A binder for this NUDIX domain-containing protein from Candidatus Saccharibacteria faces a chemically mixed surface, where nonpolar side chains lie among charged groups and exposed backbone. Covering it means displacing water without leaving polar groups short of partners. All structures and binding effects here are predicted by computation, and none is measured in a laboratory.

Target sequence: MQIKSPYYRVSVKAKINFNGKILLVKEDGKKWDLPGGGVEHYETIDEALKRELTEEIGVSDFIITSGPKVFKMIDRSANRPLIFIVYELKLDPTTKFHPSDNVEIGLFDPGKIQDTVSYSPGYSDYIRE

Starting minibinder, 81 residues: GLKIDPDLDYPENYTEEDVEKLKDNPDYEFIKKTAKDLAESYFKRRGIEPTEEDRKELTKAYLLAVALGYLEALEELKELQ

This is the structural model for those sequences.
Amino acid sequence: MQIKSPYYRVSVKAKINFNGKILLVKEDGKKWDLPGGGVEHYETIDEALKRELTEEIGVSDFIITSGPKVFKMIDRSANRPLIFIVYELKLDPTTKFHPSDNVEIGLFDPGKIQDTVSYSPGYSDYIRE
Amino acid sequence: GLKIDPDLDYPENYTEEDVEKLKDNPDYEFIKKTAKDLAESYFKRRGIEPTEEDRKELTKAYLLAVALGYLEALEELKELQ
């Protein structure tokens, strides 16, 4: 019997500078965030990163250049802890994206991004750099 | 201290008693697995061949970082009540 905890969520995220711009996603018309998502109990962090990027934006080939970096935050809407594990990635400059139906991809100049998630000031600043 | 700098914010004042109390958390096994995965990912991504002591130290650093985030979130949620 596995004990399920409603309070603990670990997500893996990718910070991607693609041809000089920051790649963000917007799911279901929500605020811009890094691509990625929840780590399942059956997979490693690295496995979750590849799965999430493939599912969200259709990318399976990448080079991790930095990380892991840990952000410790609160998901106020779900009233629970939120841990994001972030890797910085490099993609081939000719990469084509294939977002899932509920995902919009945006490419932004650093410092020009509005309407992002605001889980913490440190995270908000980090994803806009 | 760690010879490897994970750029990680975790509580330096946590005691072994604080670590022992984490074992009562129903998520402890997932927290522990997450810490181990993070340490192995750190070494893999940097091409580091860790010693057993390096593994132990970095895994503990990630365990504390993850556990601190959990404890801080619980305290903040209590204040929202």

Each step makes replacements in the parent sequence, the best binder so far, and only a superior variant is carried forward. Residues belong to the binder unless marked as the target's.

## Step 1: R45E/E76L

Problem: R45 in helix 2 forms a salt bridge with target D46, and E76 in helix 3 forms one with target R76. What follows from reversing one charge and removing the other?

Solution: The modelled interface deteriorates sharply and the binder shifts. Packing against target I64 and I74 survives, but both bridges vanish, and E45 probably repels the nearby target D46.

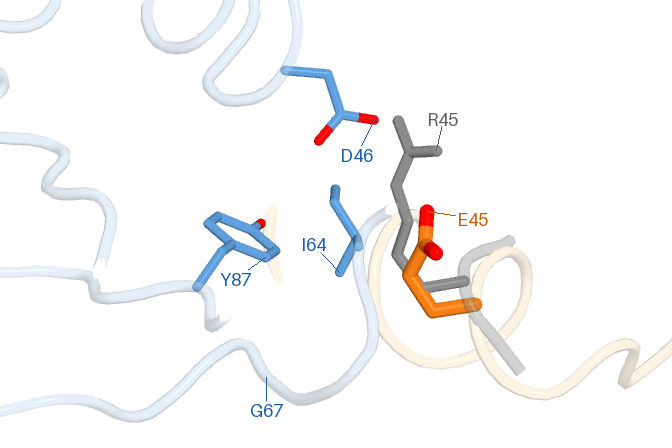
R45E beside target D46, I64, G67 and Y87, with the old side chain gray, the new one orange and target residues blue. Dashes in these pictures mark polar contacts in a single prediction; the description keeps to bonds found in a majority of the models.

## Step 2: F30R/D37Y

Problem: In helix 2, F30 rests against target Y8, V10 and H41, and D37 against target T44 and I45. How do arginine and tyrosine compare?

Solution: The variant is far less likely to bind, by the model. It has no reliable placement on the target, so contacts cannot show which replacement is responsible.

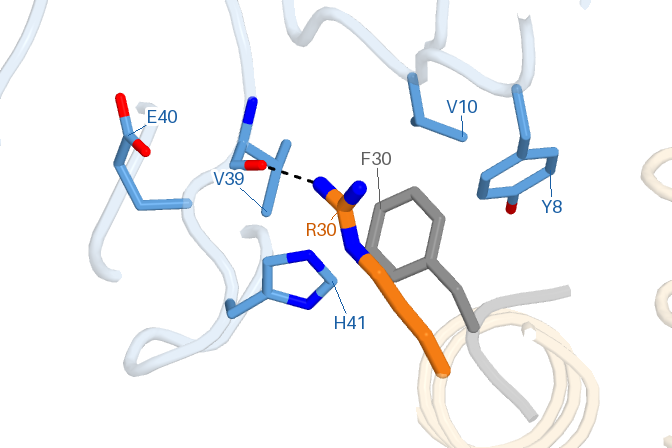
F30R with target Y8, V10 and H41.

## Step 3: K33E/D37K

Problem: K33 in helix 2 donates a hydrogen bond to the backbone of target E43, while D37 meets target T44 and I45. What if their charges trade places?

Solution: The swap is predicted to be highly deleterious, and no dependable complex emerges. Net charge is unchanged, which suggests that the location of each group matters.

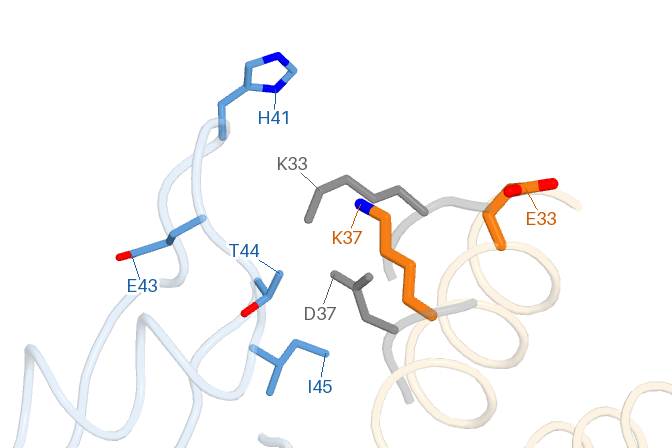
K33E/D37K near target H41, E43, T44 and I45.

## Step 4: S41Q/E76Y

Problem: S41 in helix 2 hydrogen-bonds to target D46 and Y87, and E76 in helix 3 contacts target I74 and R76. What do larger, uncharged residues do?

Solution: This variant is far inferior by the score, with its position unresolved. Glutamine may be too long for serine's niche, and tyrosine cannot supply a salt bridge.

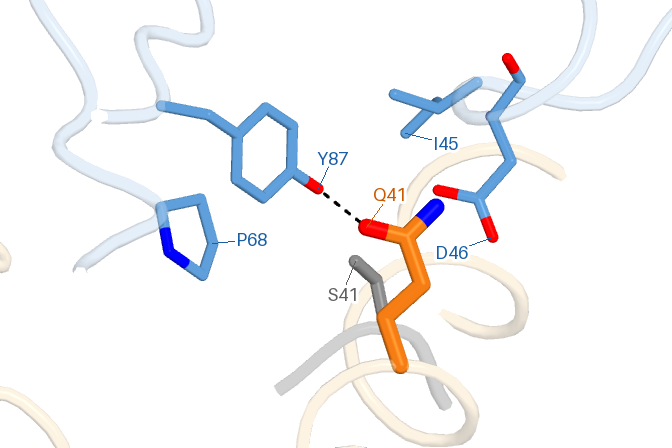
S41Q among target I45, D46, P68 and Y87.

## Step 5: L38E/A73Y

Problem: L38 in helix 2 lies on target P68 and I85, and A73 in helix 3 on target I74 and P81. How do a carboxylate and a ring fare?

Solution: The pair is predicted to be very harmful, leaving no trustworthy binding geometry. Burying charge at 38 and crowding at 73 are both plausible causes.

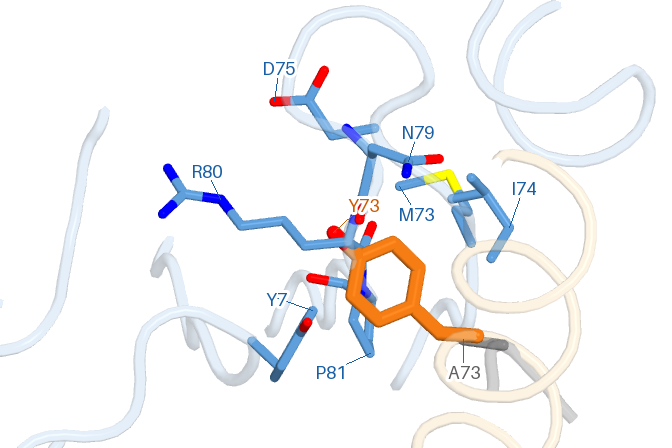
A73Y, overlaid on the parent's pose, near target I74, N79 and P81.

## Step 6: D7L/V66I

Problem: Loop residue D7 forms a salt bridge with target K69. V66 in helix 3 touches target Y8 and hydrogen-bonds to it through the binder's backbone. What does added hydrocarbon do?

Solution: The modelled interface deteriorates. L7 finds no lasting partner, and I66 keeps the packing without the hydrogen bond. Either lost polar interaction could account for this.

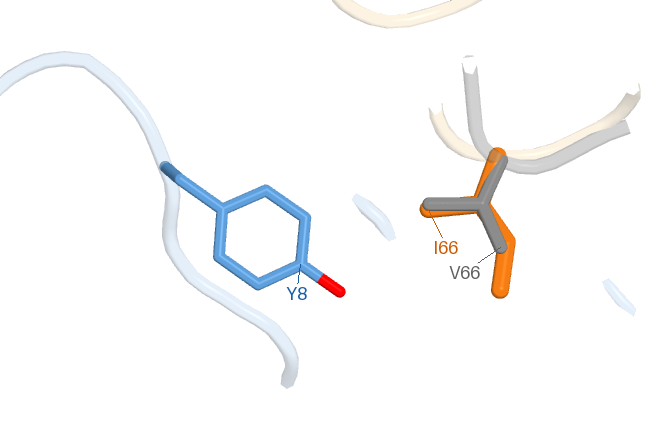
V66I beside target Y8.

## Step 7: Y62E/L80M

Problem: In helix 3, Y62 leans on target V70, while L80 only grazes target N79. What changes with glutamate and methionine?

Solution: By the model, binding becomes much less likely. M80 reaches target R76, but E62 disengages and R46 loses its hydrogen bond to the backbone of target G67. Removing a ring from a nonpolar patch may be the larger cost.

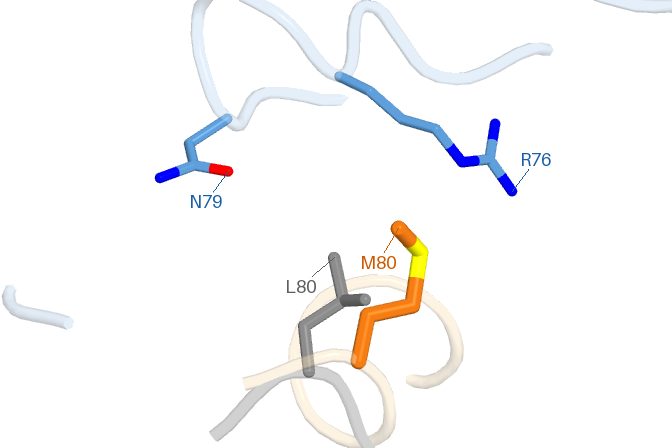
L80M with target R76 and N79.

## Step 8: P6V/G69A

Problem: Loop residue P6 has no consistent target contact, and G69 in helix 3 just brushes target K72 and I83. What do valine and alanine bring?

Solution: The modelled interface improves, and this becomes the parent sequence. A69 settles against target K72, D27 meets target Y7, and F30 and T34 gain hydrogen bonds to target Y8, although L8, D9 and R46 lose contacts. Alanine may stabilize the helix while filling a small gap, but its effect is not separated from that of P6V.

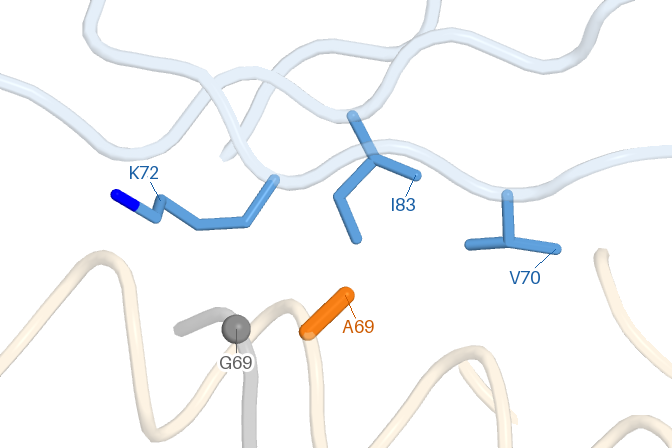
G69A beside target V70, K72 and I83.

## Step 9: K33E/Y70I

Problem: K33 hydrogen-bonds to the backbone of target E43, and Y70 in helix 3 lies against target Y8 and P81. How do an acid and a branched side chain compare?

Solution: The result is inferior by the score. I70 keeps both partners and adds target I83, and R45 regains its bridge to target D46, but E33 loses contact. Glutamate probably suits this acidic target loop poorly, though the missing ring may also matter.

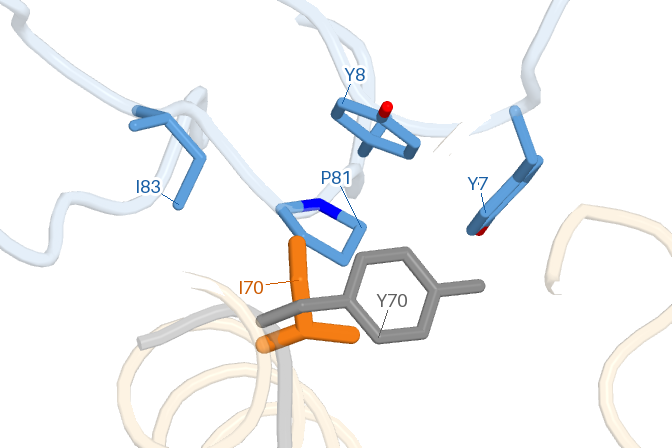
Y70I among target Y7, Y8, P81 and I83.

## Step 10: F30G/K33R

Problem: F30 now touches target P6 and Y8, while K33 holds the backbone of target E43. What if one side chain disappears and the other lengthens?

Solution: The combination is predicted to be beneficial and joins the parent sequence. G30 scarcely meets target Y8, but R33 hydrogen-bonds to the backbones of both target H41 and E43. Arginine's several donors plausibly span two carbonyls, although neither replacement is tested alone.

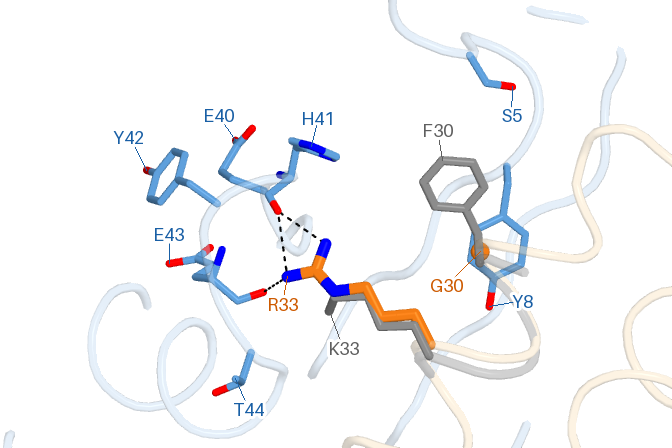
F30G/K33R with target Y8, H41 and E43.

## Step 11: R33Y/L77D

Problem: R33 bridges target H41 and E43, and L77 in helix 3 nestles among target I74, N79, R80 and P81. What do tyrosine and aspartate do here?

Solution: The modelled interface deteriorates greatly. Y33 has no stable partner, and D77 retains only target I74. A short, charged side chain probably cannot cover the surface that leucine does.

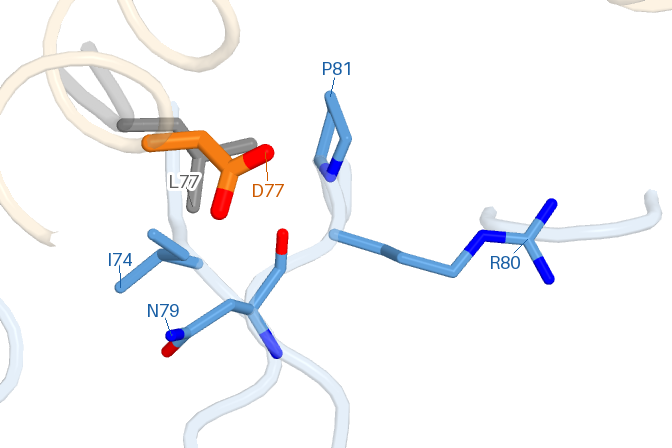
L77D beside target I74, N79, R80 and P81.

## Step 12: A69W/A73W

Problem: One helical turn apart, A69 touches target K72 and A73 touches target P81. What happens with two tryptophans?

Solution: The variant is far inferior by the score. The rings reach more of the target, including its M73, I74 and I83, yet D27, D37 and R45 lose hydrogen bonds to the target backbone. Bulk on helix 3 seems to disturb the seating of helix 2.

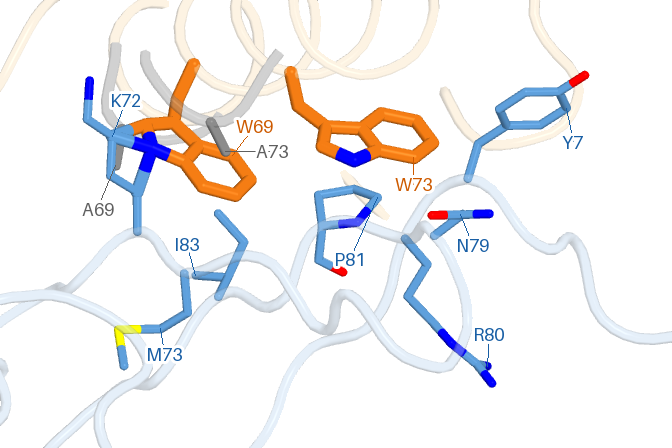
A69W/A73W near target K72, M73, P81 and I83.

## Step 13: R33N/L74F

Problem: R33 holds the backbone of target H41 and E43, and L74 in helix 3 meets target P81. How do a short amide and a phenyl ring perform?

Solution: Together they are predicted to be harmful. F74 still meets target P81, while N33 loses contact and L80 leaves target R76. Asparagine may lack the reach, but the contacts do not settle the cause.

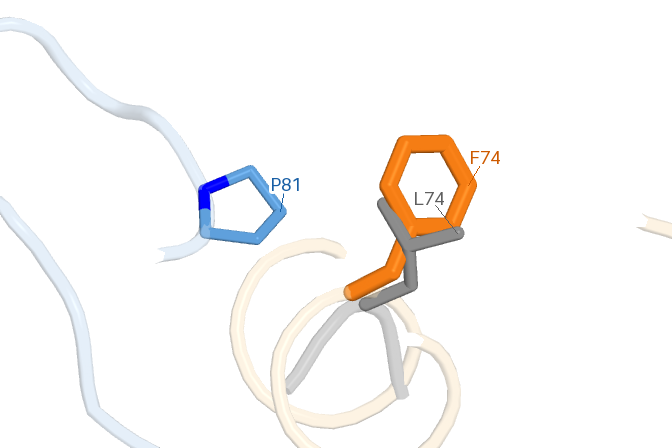
L74F next to target P81.

## Step 14: R33T/L38M

Problem: R33 has the same backbone partners, and L38 sits against target I45, P68 and I85. What is the effect of threonine and methionine?

Solution: The change is predicted to be roughly neutral, so the parent sequence stays. T33 disengages, and M38 keeps target P68 and I85. Either arginine's hydrogen bonds are dispensable or flexible methionine compensates in a way the contacts do not reveal.

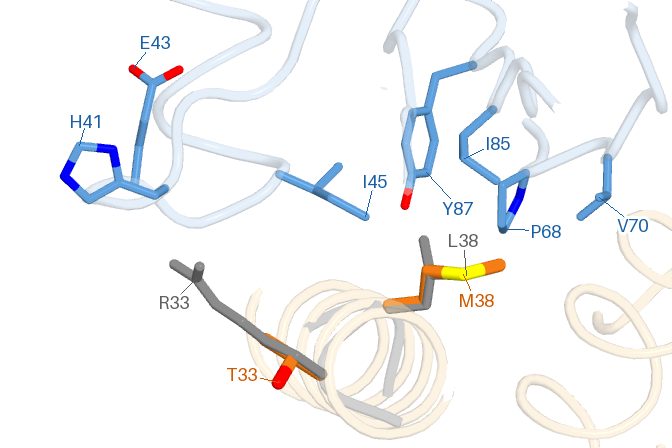
R33T/L38M with target H41, E43, I45, P68 and I85.

## Step 15: E72D/A73T

Problem: In helix 3, E72 lies along target K72 and A73 against target P81. What follows from shortening one and branching the other?

Solution: This design is less likely to bind, by the model. D72 gains a salt bridge with target K72 and T73 adds target K72 and M73, but L74 and L80 lose contacts. Both new residues are poorer helix formers, which may outweigh the gains.

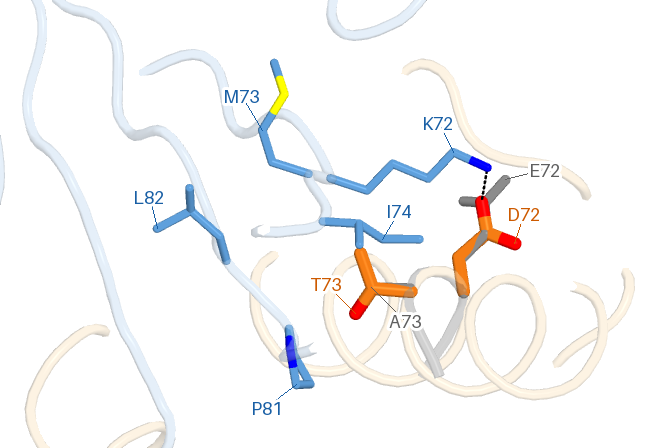
E72D/A73T near target K72, M73 and P81.

## Step 16: Y70R/L80P

Problem: Y70 contacts target Y8 and P81, and L80, near the end of helix 3, contacts target R76. How do arginine and proline fare?

Solution: They are predicted to be strongly deleterious, and the binder cannot be placed with confidence. Arginine may bring charge into a nonpolar contact, while proline may fray the helix.

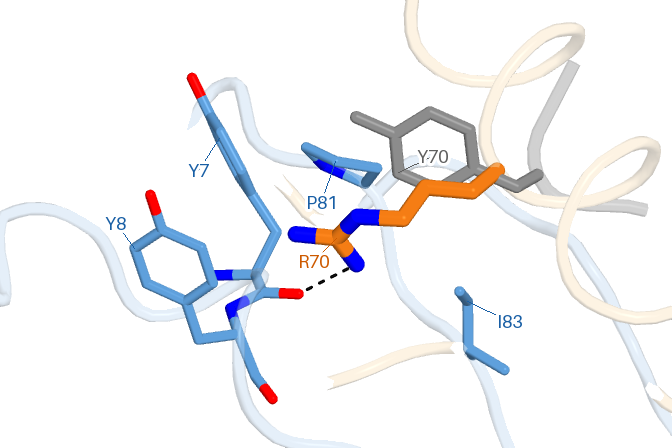
Y70R among target Y7, Y8, P81 and I83.

## Step 17: Y62I/L77Y

Problem: Y62 now rests on target P68, and L77 on target I74, N79, R80 and P81. What if aromatic and aliphatic character trade places?

Solution: The modelled interface deteriorates severely. I62 disengages, and Y77 hydrogen-bonds to the backbone of target N79 but gives up target I74. A69 also leaves target K72. Position 62 may need more reach, and position 77 less bulk.

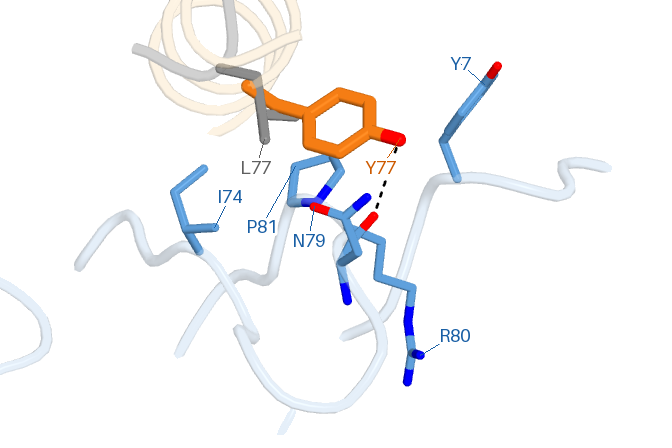
L77Y with target I74, N79, R80 and P81.

## Step 18: A69V/L77V

Problem: A69 touches target K72, and L77 touches target I74, N79, R80 and P81. What does valine do at both positions?

Solution: The pair is predicted to be harmless, with no clear gain, and the parent sequence stays. V69 adds target V70, F71 and I83, while V77 keeps leucine's partners. Modest nonpolar changes appear to fit.

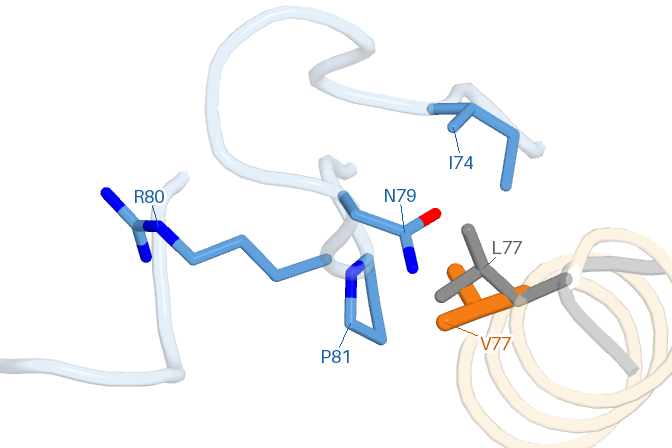
L77V beside target I74, N79, R80 and P81.

## The resulting design

The best design comes from step 10 and carries P6V/F30G/K33R/G69A. It is far superior to the start by the score, and its interface is predicted with confidence.

Final sequence: GLKIDVDLDYPENYTEEDVEKLKDNPDYEGIKRTAKDLAESYFKRRGIEPTEEDRKELTKAYLLAVALAYLEALEELKELQ

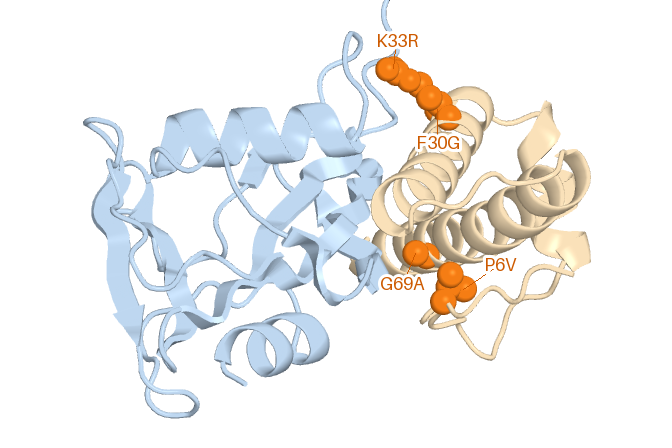
The whole final complex, with the target pale blue, the binder pale orange and side chains that differ from the start as orange spheres.

Because replacements come in pairs, preferences at single positions are inferences. Along helix 2, the predictions favor hydrogen bonds to the target backbone: D27 to target Y8, R33 to target H41 and E43, D37 to target I45, and R45 to target G67. Small, polar T34 and S41 engage target Y8 and D46, while leucine or methionine at 38 covers target P68 and I85. Position 30 needs no ring when paired with R33, and threonine at 33 is tolerated alongside M38. In the loop, D7 pairs with target K69.

Along helix 3, they favor tyrosines at 62 and 70, alanine or valine at 69, alanine at 73, and aliphatic residues at 74 and 77 around target P81, with E76 near the target's basic K72. They disfavor reversed charges at 33, 37 and 45, new charges at the packing positions 38, 62, 70 and 77, and large rings at 69, 73 and 77, even where those rings add contacts.